# Fitting a minibinder to a helix-hairpin-helix protein

A tryptophan, flanked by an aspartate and a proline, is the most distinctive residue at this site on a helix-hairpin-helix domain-containing protein from a Planctomycetota bacterium.

The target sequence: MVELDRAERKTARFEVDLNSADWPELVQLPQIGETLAKRIVESRRSQGAFRTHQDLLRVRGIGPKTLDLIRPHLRPLPEQGTLAQK

The starting minibinder, 94 residues long: SLRKELKKIADEFFEKGSYKEFRKKFVKLLKKIKKKLKKAIKKEKDPEKKQALQEMYNMAKMQASVLKNATDKELAKVLDKLLEMMFFWIDALQ

A model of the two together, with the target as the first chain:
């Protein structure tokens, strides 16, 4: 059965907002466990909002491979900080 | 079926609002999903599909941590996402 074809129509249903998500929402991302999720929240609090998805690399334990895996599940960030404040 | 079981868990929660019963029943269902994933991983010969199944298994383990350690308020924020993901996993395993 070709269930993957039907699932493709629903691929955009899981989106995580890096700048507002609590740690249990971040755990929904692949390879992100409780410890990394809490580090993401702490990084946001201490080093400021993420301006790009690549800023996740500042978080200890997140490398380029992990970023590539989670990027499709992240809500797009504003390209310029002044255009999408909230 | 697992799909009917999940729907019943969700319906009961939206009717009665008991986080305690939701966590308890959801954890039991998650254990069944993890068992099916382990069996599917063992049978799968395609390395890419096997890796995808392994990632689903790891995600299921992480959801157990959420159900155990998140507050009710934090859990509420992910509840729809947890349900959607679980339905997706059940459909993929059938």
């Amino acid at each position: 059965m070709v269930e993957l074809d039907r699932a493709e129509r629903k691929t955009a249903r899981f989106e995580v907002d890096l700048n507002s998500a609590d740690w249990p929402e971040l755990v929904q991302l692949p390879q992100i466990g409780e410890t990394l999720a809490k580090r993401i929240v702490e990084s946001r609090r201490s080093q400021g909002a993420f301006r790009t998805h690549q800023d996740l690399l500042r978080v200890r334990g997140i490398g380029p491979k992990t970023l590539d895996l989670i990027r499709p599940h992240l809500r797009p960030l504003p390209e310029q900080g002044t255009l999408a404040q909230k | 079926s697992l799909r009917k079981e999940l729907k019943k868990i969700a319906d009961e929660f939206f009717e009665k609002g008991s986080y305690k019963e939701f966590r308890k029943k959801f954890v039991k269902l998650l254990k069944k999903i993890k068992k099916k994933l382990k069996k599917a991983i063992k049978k799968e010969k395609d390395p890419e599909k096997k890796q995808a199944l392994q990632e689903m298994y790891n995600m299921a383990k992480m959801q157990a941590s959420v159900l155990k350690n998140a507050t009710d308020k934090e859990l509420a924020k992910v509840l729809d996402k947890l349900l959607e993901m679980m339905f997706f996993w059940i459909d993929a395993l059938q």

All structures were models, and every effect on binding was predicted from them, not measured. In each trial, a script swapped binder residues in the current lead, the best design up to that point.

## Trial 1: E74->D

The starting design had no reliable placement on the target, so its residues had no known partners. Shortening E74, in the binder's fourth helix, was predicted to make it bind worse. The placement stayed uncertain, leaving no contacts to explain why.

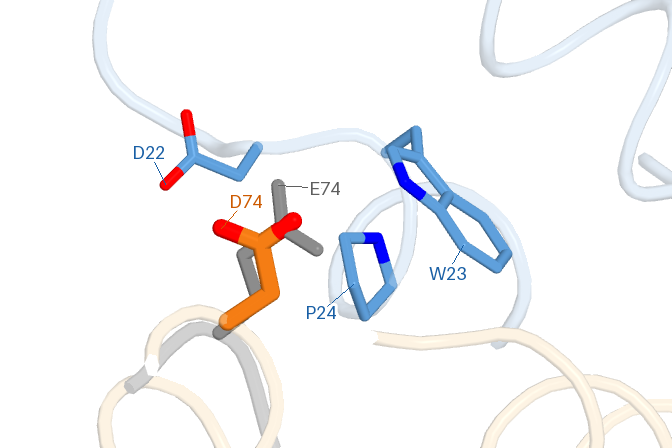
E74->D beside target D22, W23 and P24, with the old side chain gray, the new one orange and target residues blue. Here and below, any dashes link polar atoms that lie close in one sampled model; the text follows the consensus of the predictions, so the two can differ.

## Trial 2: V66->I/K77->Y

This pair enlarged V66 in the binder's third helix and replaced a positive charge in the fourth with an aromatic ring. Predicted affinity sank below the current lead's. No clear pose emerged, and neither swap could be blamed alone.

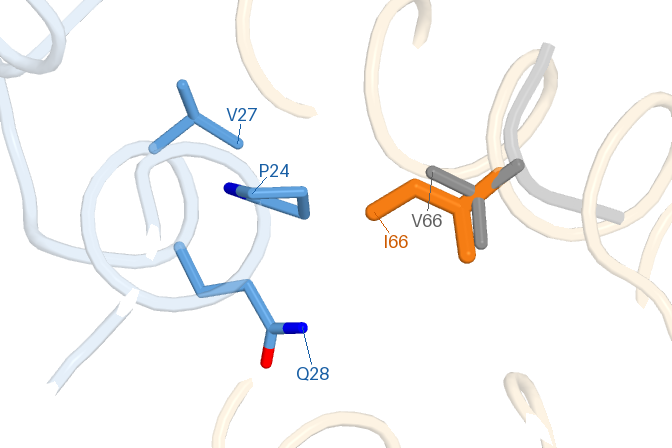
V66->I with target P24, V27 and Q28.

## Trial 3: K77->F

Binder K77 alone became aromatic. The modelled complex was less stable and still poorly defined. Both aromatic variants had lost the lysine's charge, which may have mattered on a target with acidic patches.

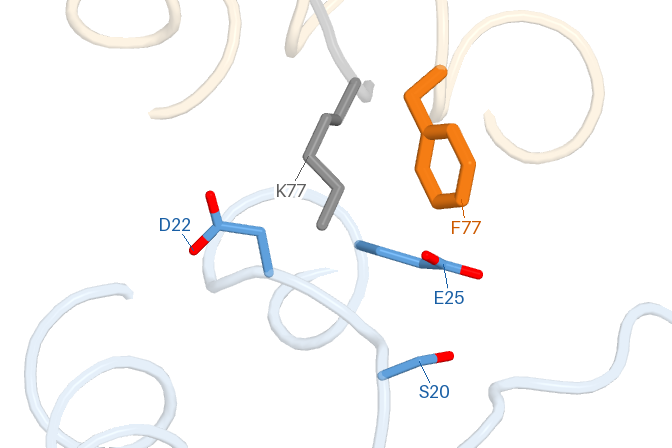
K77->F with target S20, D22 and E25.

## Trial 4: E74->W

The binder's acidic E74 became a bulky tryptophan. According to the model, this likely diminished binding. The extra surface brought no dependable pose.

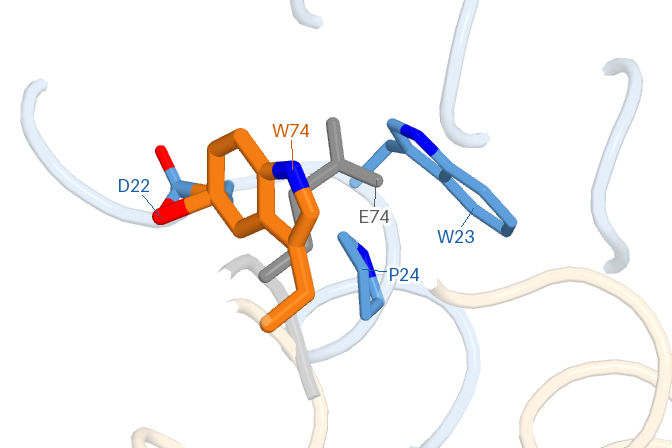
E74->W with target D22, W23 and P24.

## Trial 5: V78->L

V78, a turn further along the binder's fourth helix, grew by one carbon. This weakened predicted binding, for reasons the unsettled pose could not reveal.

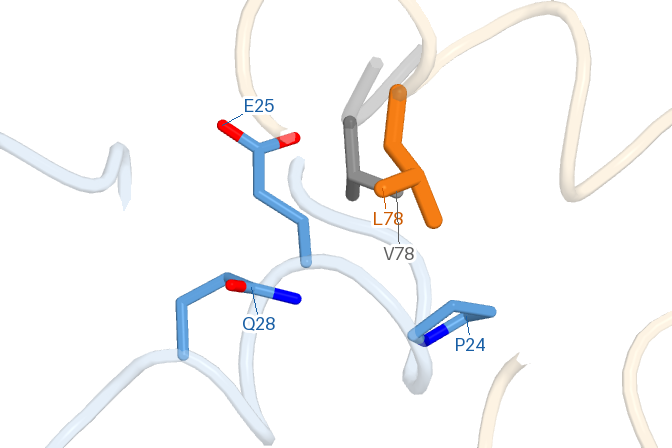
V78->L with target P24, E25 and Q28.

## Trial 6: L82->S

Hydrophobic L82, in the same helix, became small and polar. The binder was predicted to bind about as before. S82 grazed target Q28, but the swap was not kept.

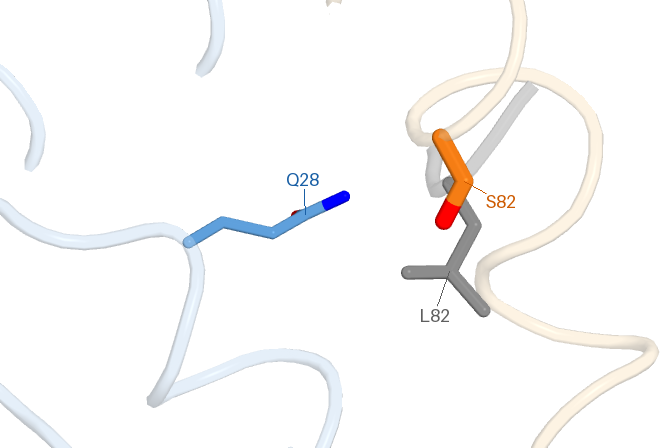
L82->S with target Q28.

## Trial 7: E74->R

This swap reversed the charge at binder position 74. Affinity probably fell below the current lead's, again without a trustworthy pose. Shorter, bulkier and positive replacements had all fared worse, hinting that glutamate's length and charge both mattered.

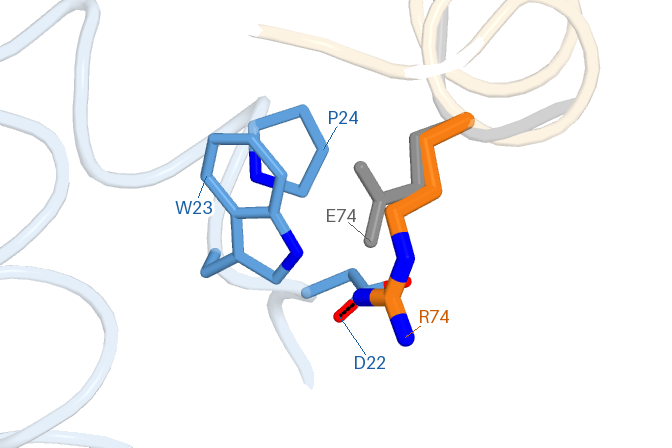
E74->R with target D22, W23 and P24.

## Trial 8: E55->A/L82->F

The binder lost an acid from its third helix and gained a ring in its fourth. The computed complex was less stable. With two swaps and no firm placement, the cause stayed open.

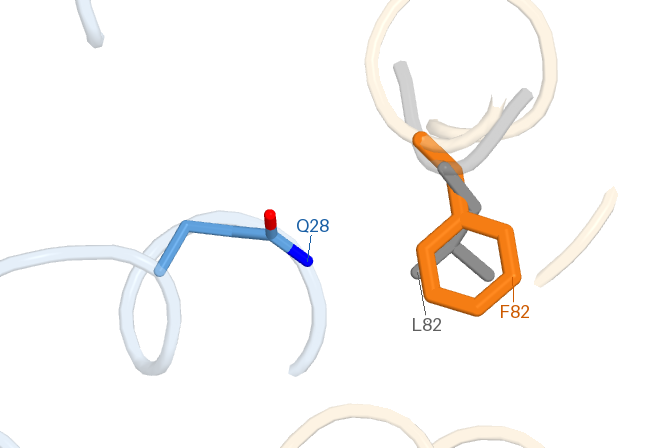
L82->F with target Q28.

## Trial 9: E55->T

Binder E55, with no known partner, became a short, neutral threonine. The model suggested enhanced binding, and this became the current lead. The binder now had a discernible pose, although T55 only brushed target P30, too little to explain the gain.

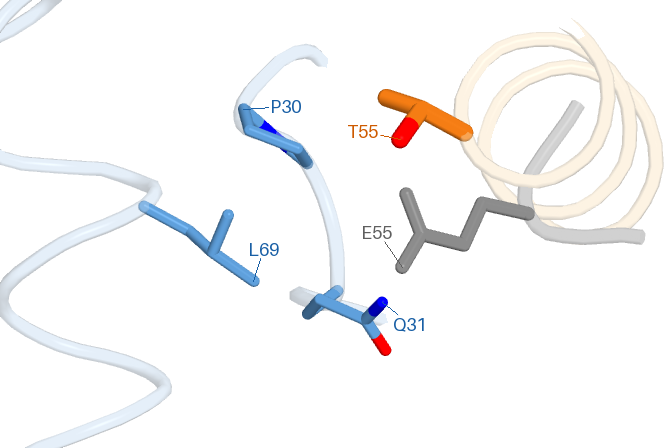
E55->T with target P30, Q31 and L69.

## Trial 10: K49->R/E74->V

Binder K49, in the third helix, had no consistent partner, while E74 rested against target P24. The pair weakened predicted binding, and the pose became uncertain. The earlier losses at position 74 made E74->V the likelier culprit, though it was not isolated.

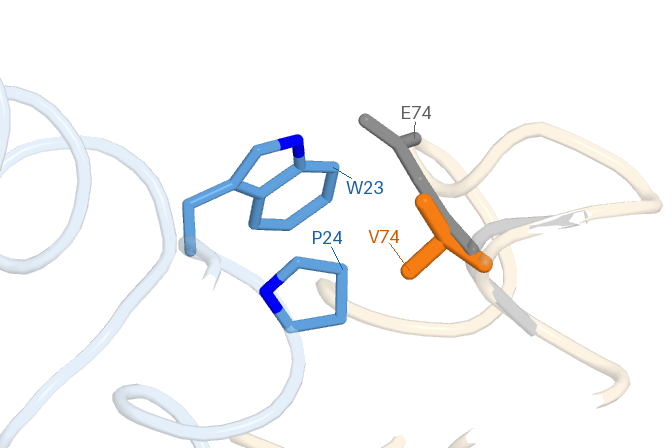
E74->V with target W23 and P24.

## Trial 11: V66->N

Binder V66 nestled against target W23, P24 and V27. Asparagine was predicted to make binding far worse, and no reliable pose survived. A polar amide probably suited this hydrophobic patch poorly.

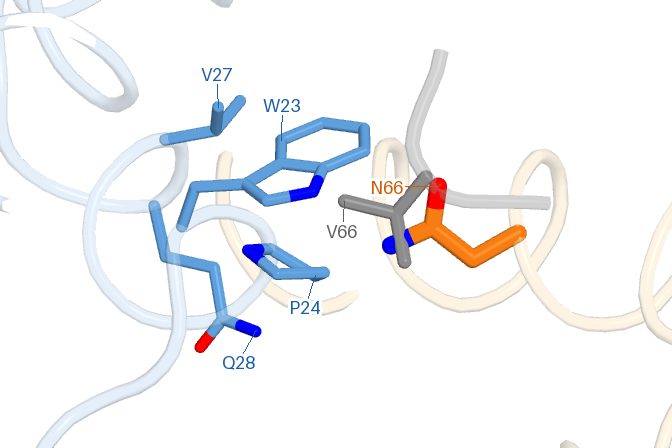
V66->N with target W23, P24, V27 and Q28.

## Trial 12: M59->I

M59, in the binder's third helix, lay against target P30. With isoleucine, predicted affinity dropped far below the current lead's, and the placement dissolved. Both residues are hydrophobic, so shape was the likely issue: isoleucine branches near the backbone and lacks methionine's flexible reach.

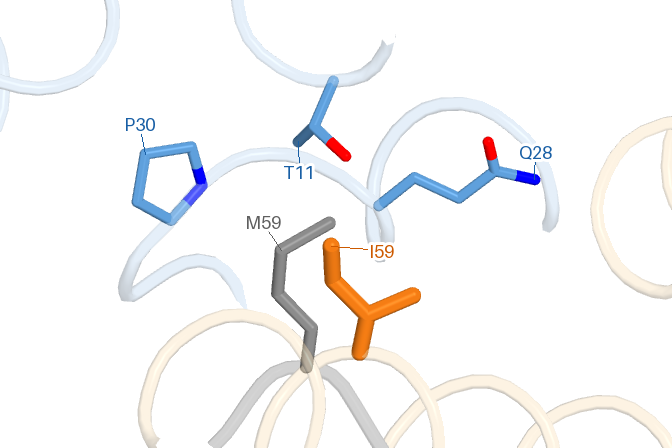
M59->I with target T11, Q28 and P30.

## Trial 13: M85->G

M85, in the binder's fourth helix, just reached target Q28. After the swap, the modelled complex was much less stable and had no clear pose. So light a contact hardly explained that, but glycine may also have loosened the helix.

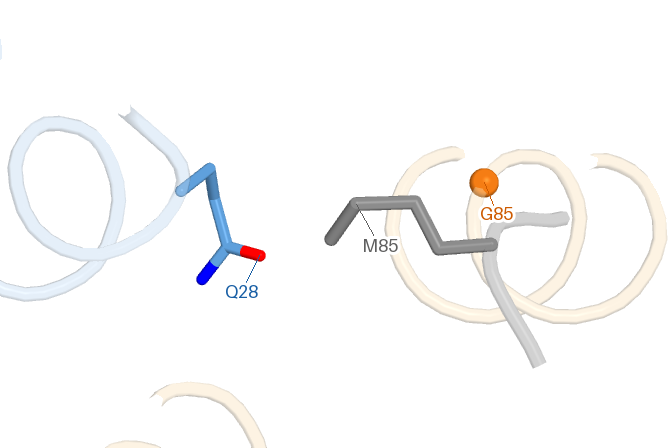
M85->G with target Q28.

## Trial 14: M85->R

The same methionine, at the edge of target Q28, became arginine. By the model's account, binding likely improved, giving a new current lead. The pose shifted, and R85 lightly touched target F14 and Q28. Arginine kept the length and helix preference that glycine lacked, and its polar tip may have suited the surroundings.

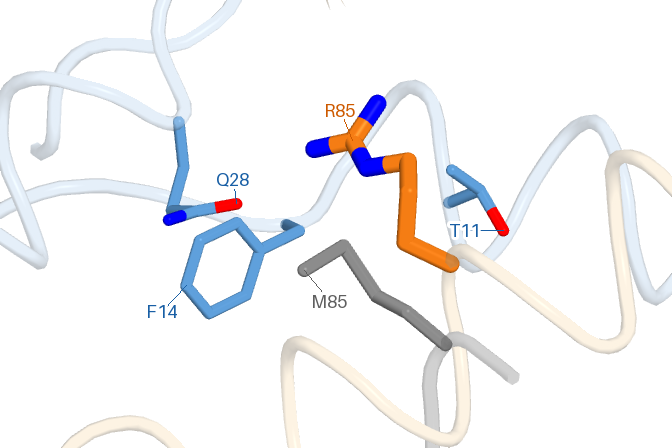
M85->R with target T11, F14 and Q28.

## Trial 15: V66->A/D91->I

Binder V66 still sat against target W23, P24 and V27, while D91, late in the fourth helix, had no regular partner. The pair sharply weakened predicted binding and left the pose unresolved. Lost hydrophobic packing at 66 was plausible, but D91->I could have contributed.

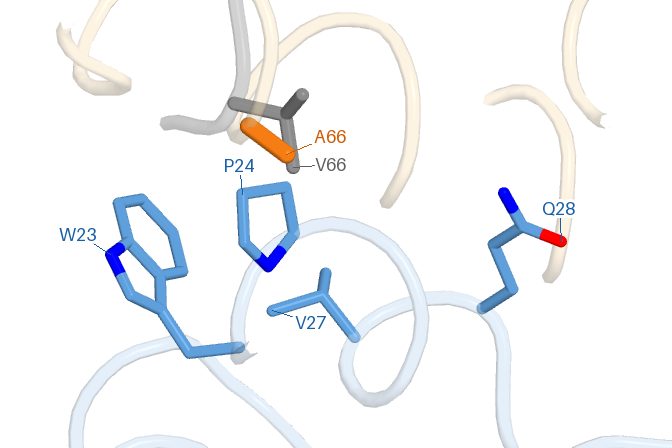
V66->A with target W23, P24, V27 and Q28.

## Trial 16: M62->A/F88->V

Binder M62, in the third helix, leaned on target Q31, I32 and G33, and F88, in the fourth, on T11. Shrinking both was predicted to make binding far better, and the variant became the current lead.

The binder shifted, setting A62 against target V27 and V88 against A7 and K10. Binder K49 gained contact with target M1 and L4, and A52 with L4. In exchange, binder Q63 lost its hydrogen bond to target Q28, and V66 left V27. Less bulk probably let the helices settle along the target's N-terminal stretch, though neither swap could take the credit alone.

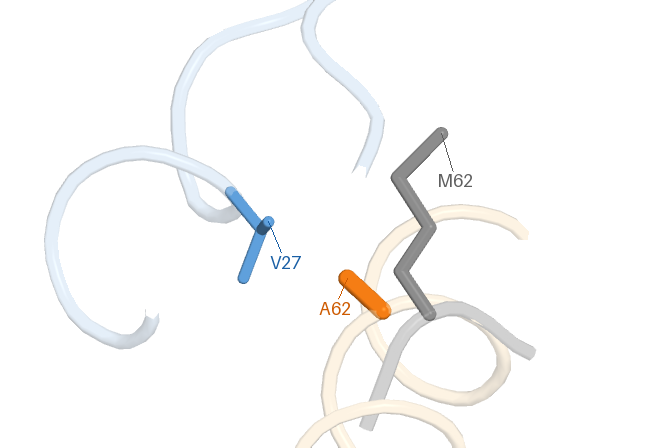
M62->A with target V27.

## Trial 17: T55->S/M59->I

Binder T55 now packed against and hydrogen-bonded to target E8, while M59 spanned T11, F14 and Q28. The variant's predicted affinity fell far below the current lead's, with no convincing pose. Serine kept the hydroxyl but lost a methyl group. M59->I had already been costly alone, making it the stronger suspect.

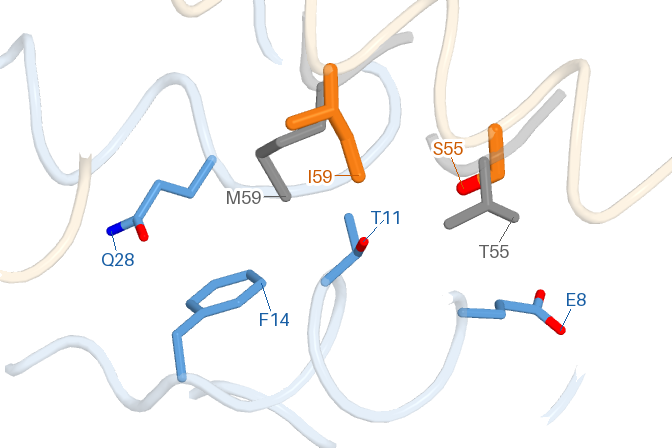
T55->S/M59->I with target E8, T11, F14 and Q28.

## Trial 18: V66->A

Binder V66, now against target W23 and P24, was trimmed by itself. The computed complex was far less stable and lost its defined pose. Alanine was probably too small to cover those two rings.

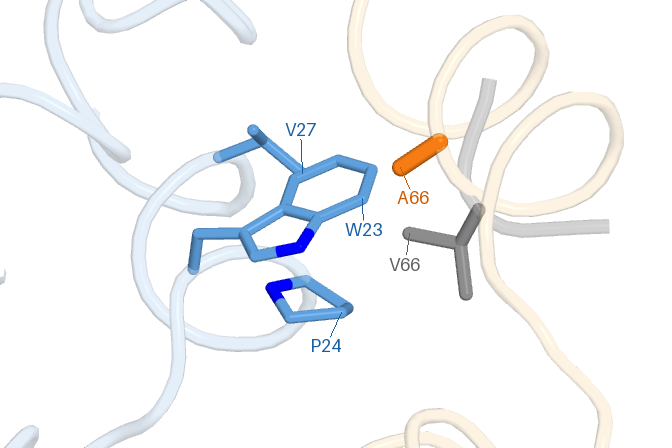
V66->A with target W23, P24 and V27.

## Trial 19: K49->L

Binder K49 lay against target M1 and L4. The model indicated that leucine likely had little effect on binding, so the current lead stayed. L49 held only target L4, and binder V78 lost contact with target E25. Lysine's carbon chain apparently served about as well as leucine.

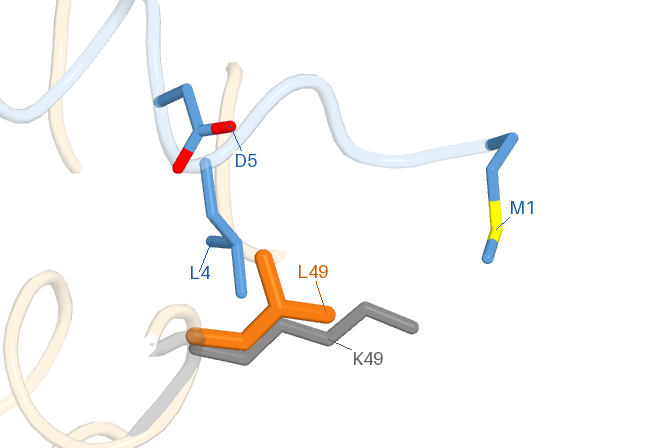
K49->L with target M1, L4 and D5.

## What this target wants

The best design came from trial 16 and carried E55->T/M62->A/M85->R/F88->V. It was predicted to bind far better than the start, with a confidently modelled interface.

Its sequence: SLRKELKKIADEFFEKGSYKEFRKKFVKLLKKIKKKLKKAIKKEKDPEKKQALQTMYNMAKAQASVLKNATDKELAKVLDKLLERMFVWIDALQ

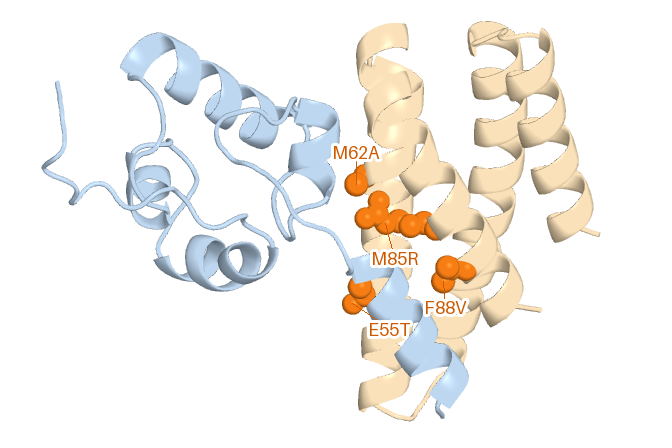
The final complex, with the target pale blue, the binder pale orange and changed side chains as orange spheres.

The predictions favored two binder helices combining snug hydrophobic packing with polar contacts. On the third helix, they favored valine at 66 against target W23 and P24, flexible methionine at 59 across T11, F14 and Q28, and threonine at 55 bonding to E8. Small residues at 62 and 88 were favored as a pair, while 49 accepted lysine or leucine.

On the fourth helix, the model favored long, charged side chains. Binder E74 hydrogen-bonded to target W23, K77 formed a salt bridge with D22, and R85 hydrogen-bonded to Q28 and the backbone of T11. Other hydrogen bonds went untested: binder S65 and N69 to target E34, K81 to the backbone of R13, and W89 to T11.

The predictions argued against a smaller or polar residue at 66, isoleucine at 59 and glycine at 85. With less structural evidence, they also disfavored replacing E74, an aromatic at 77 and leucine at 78.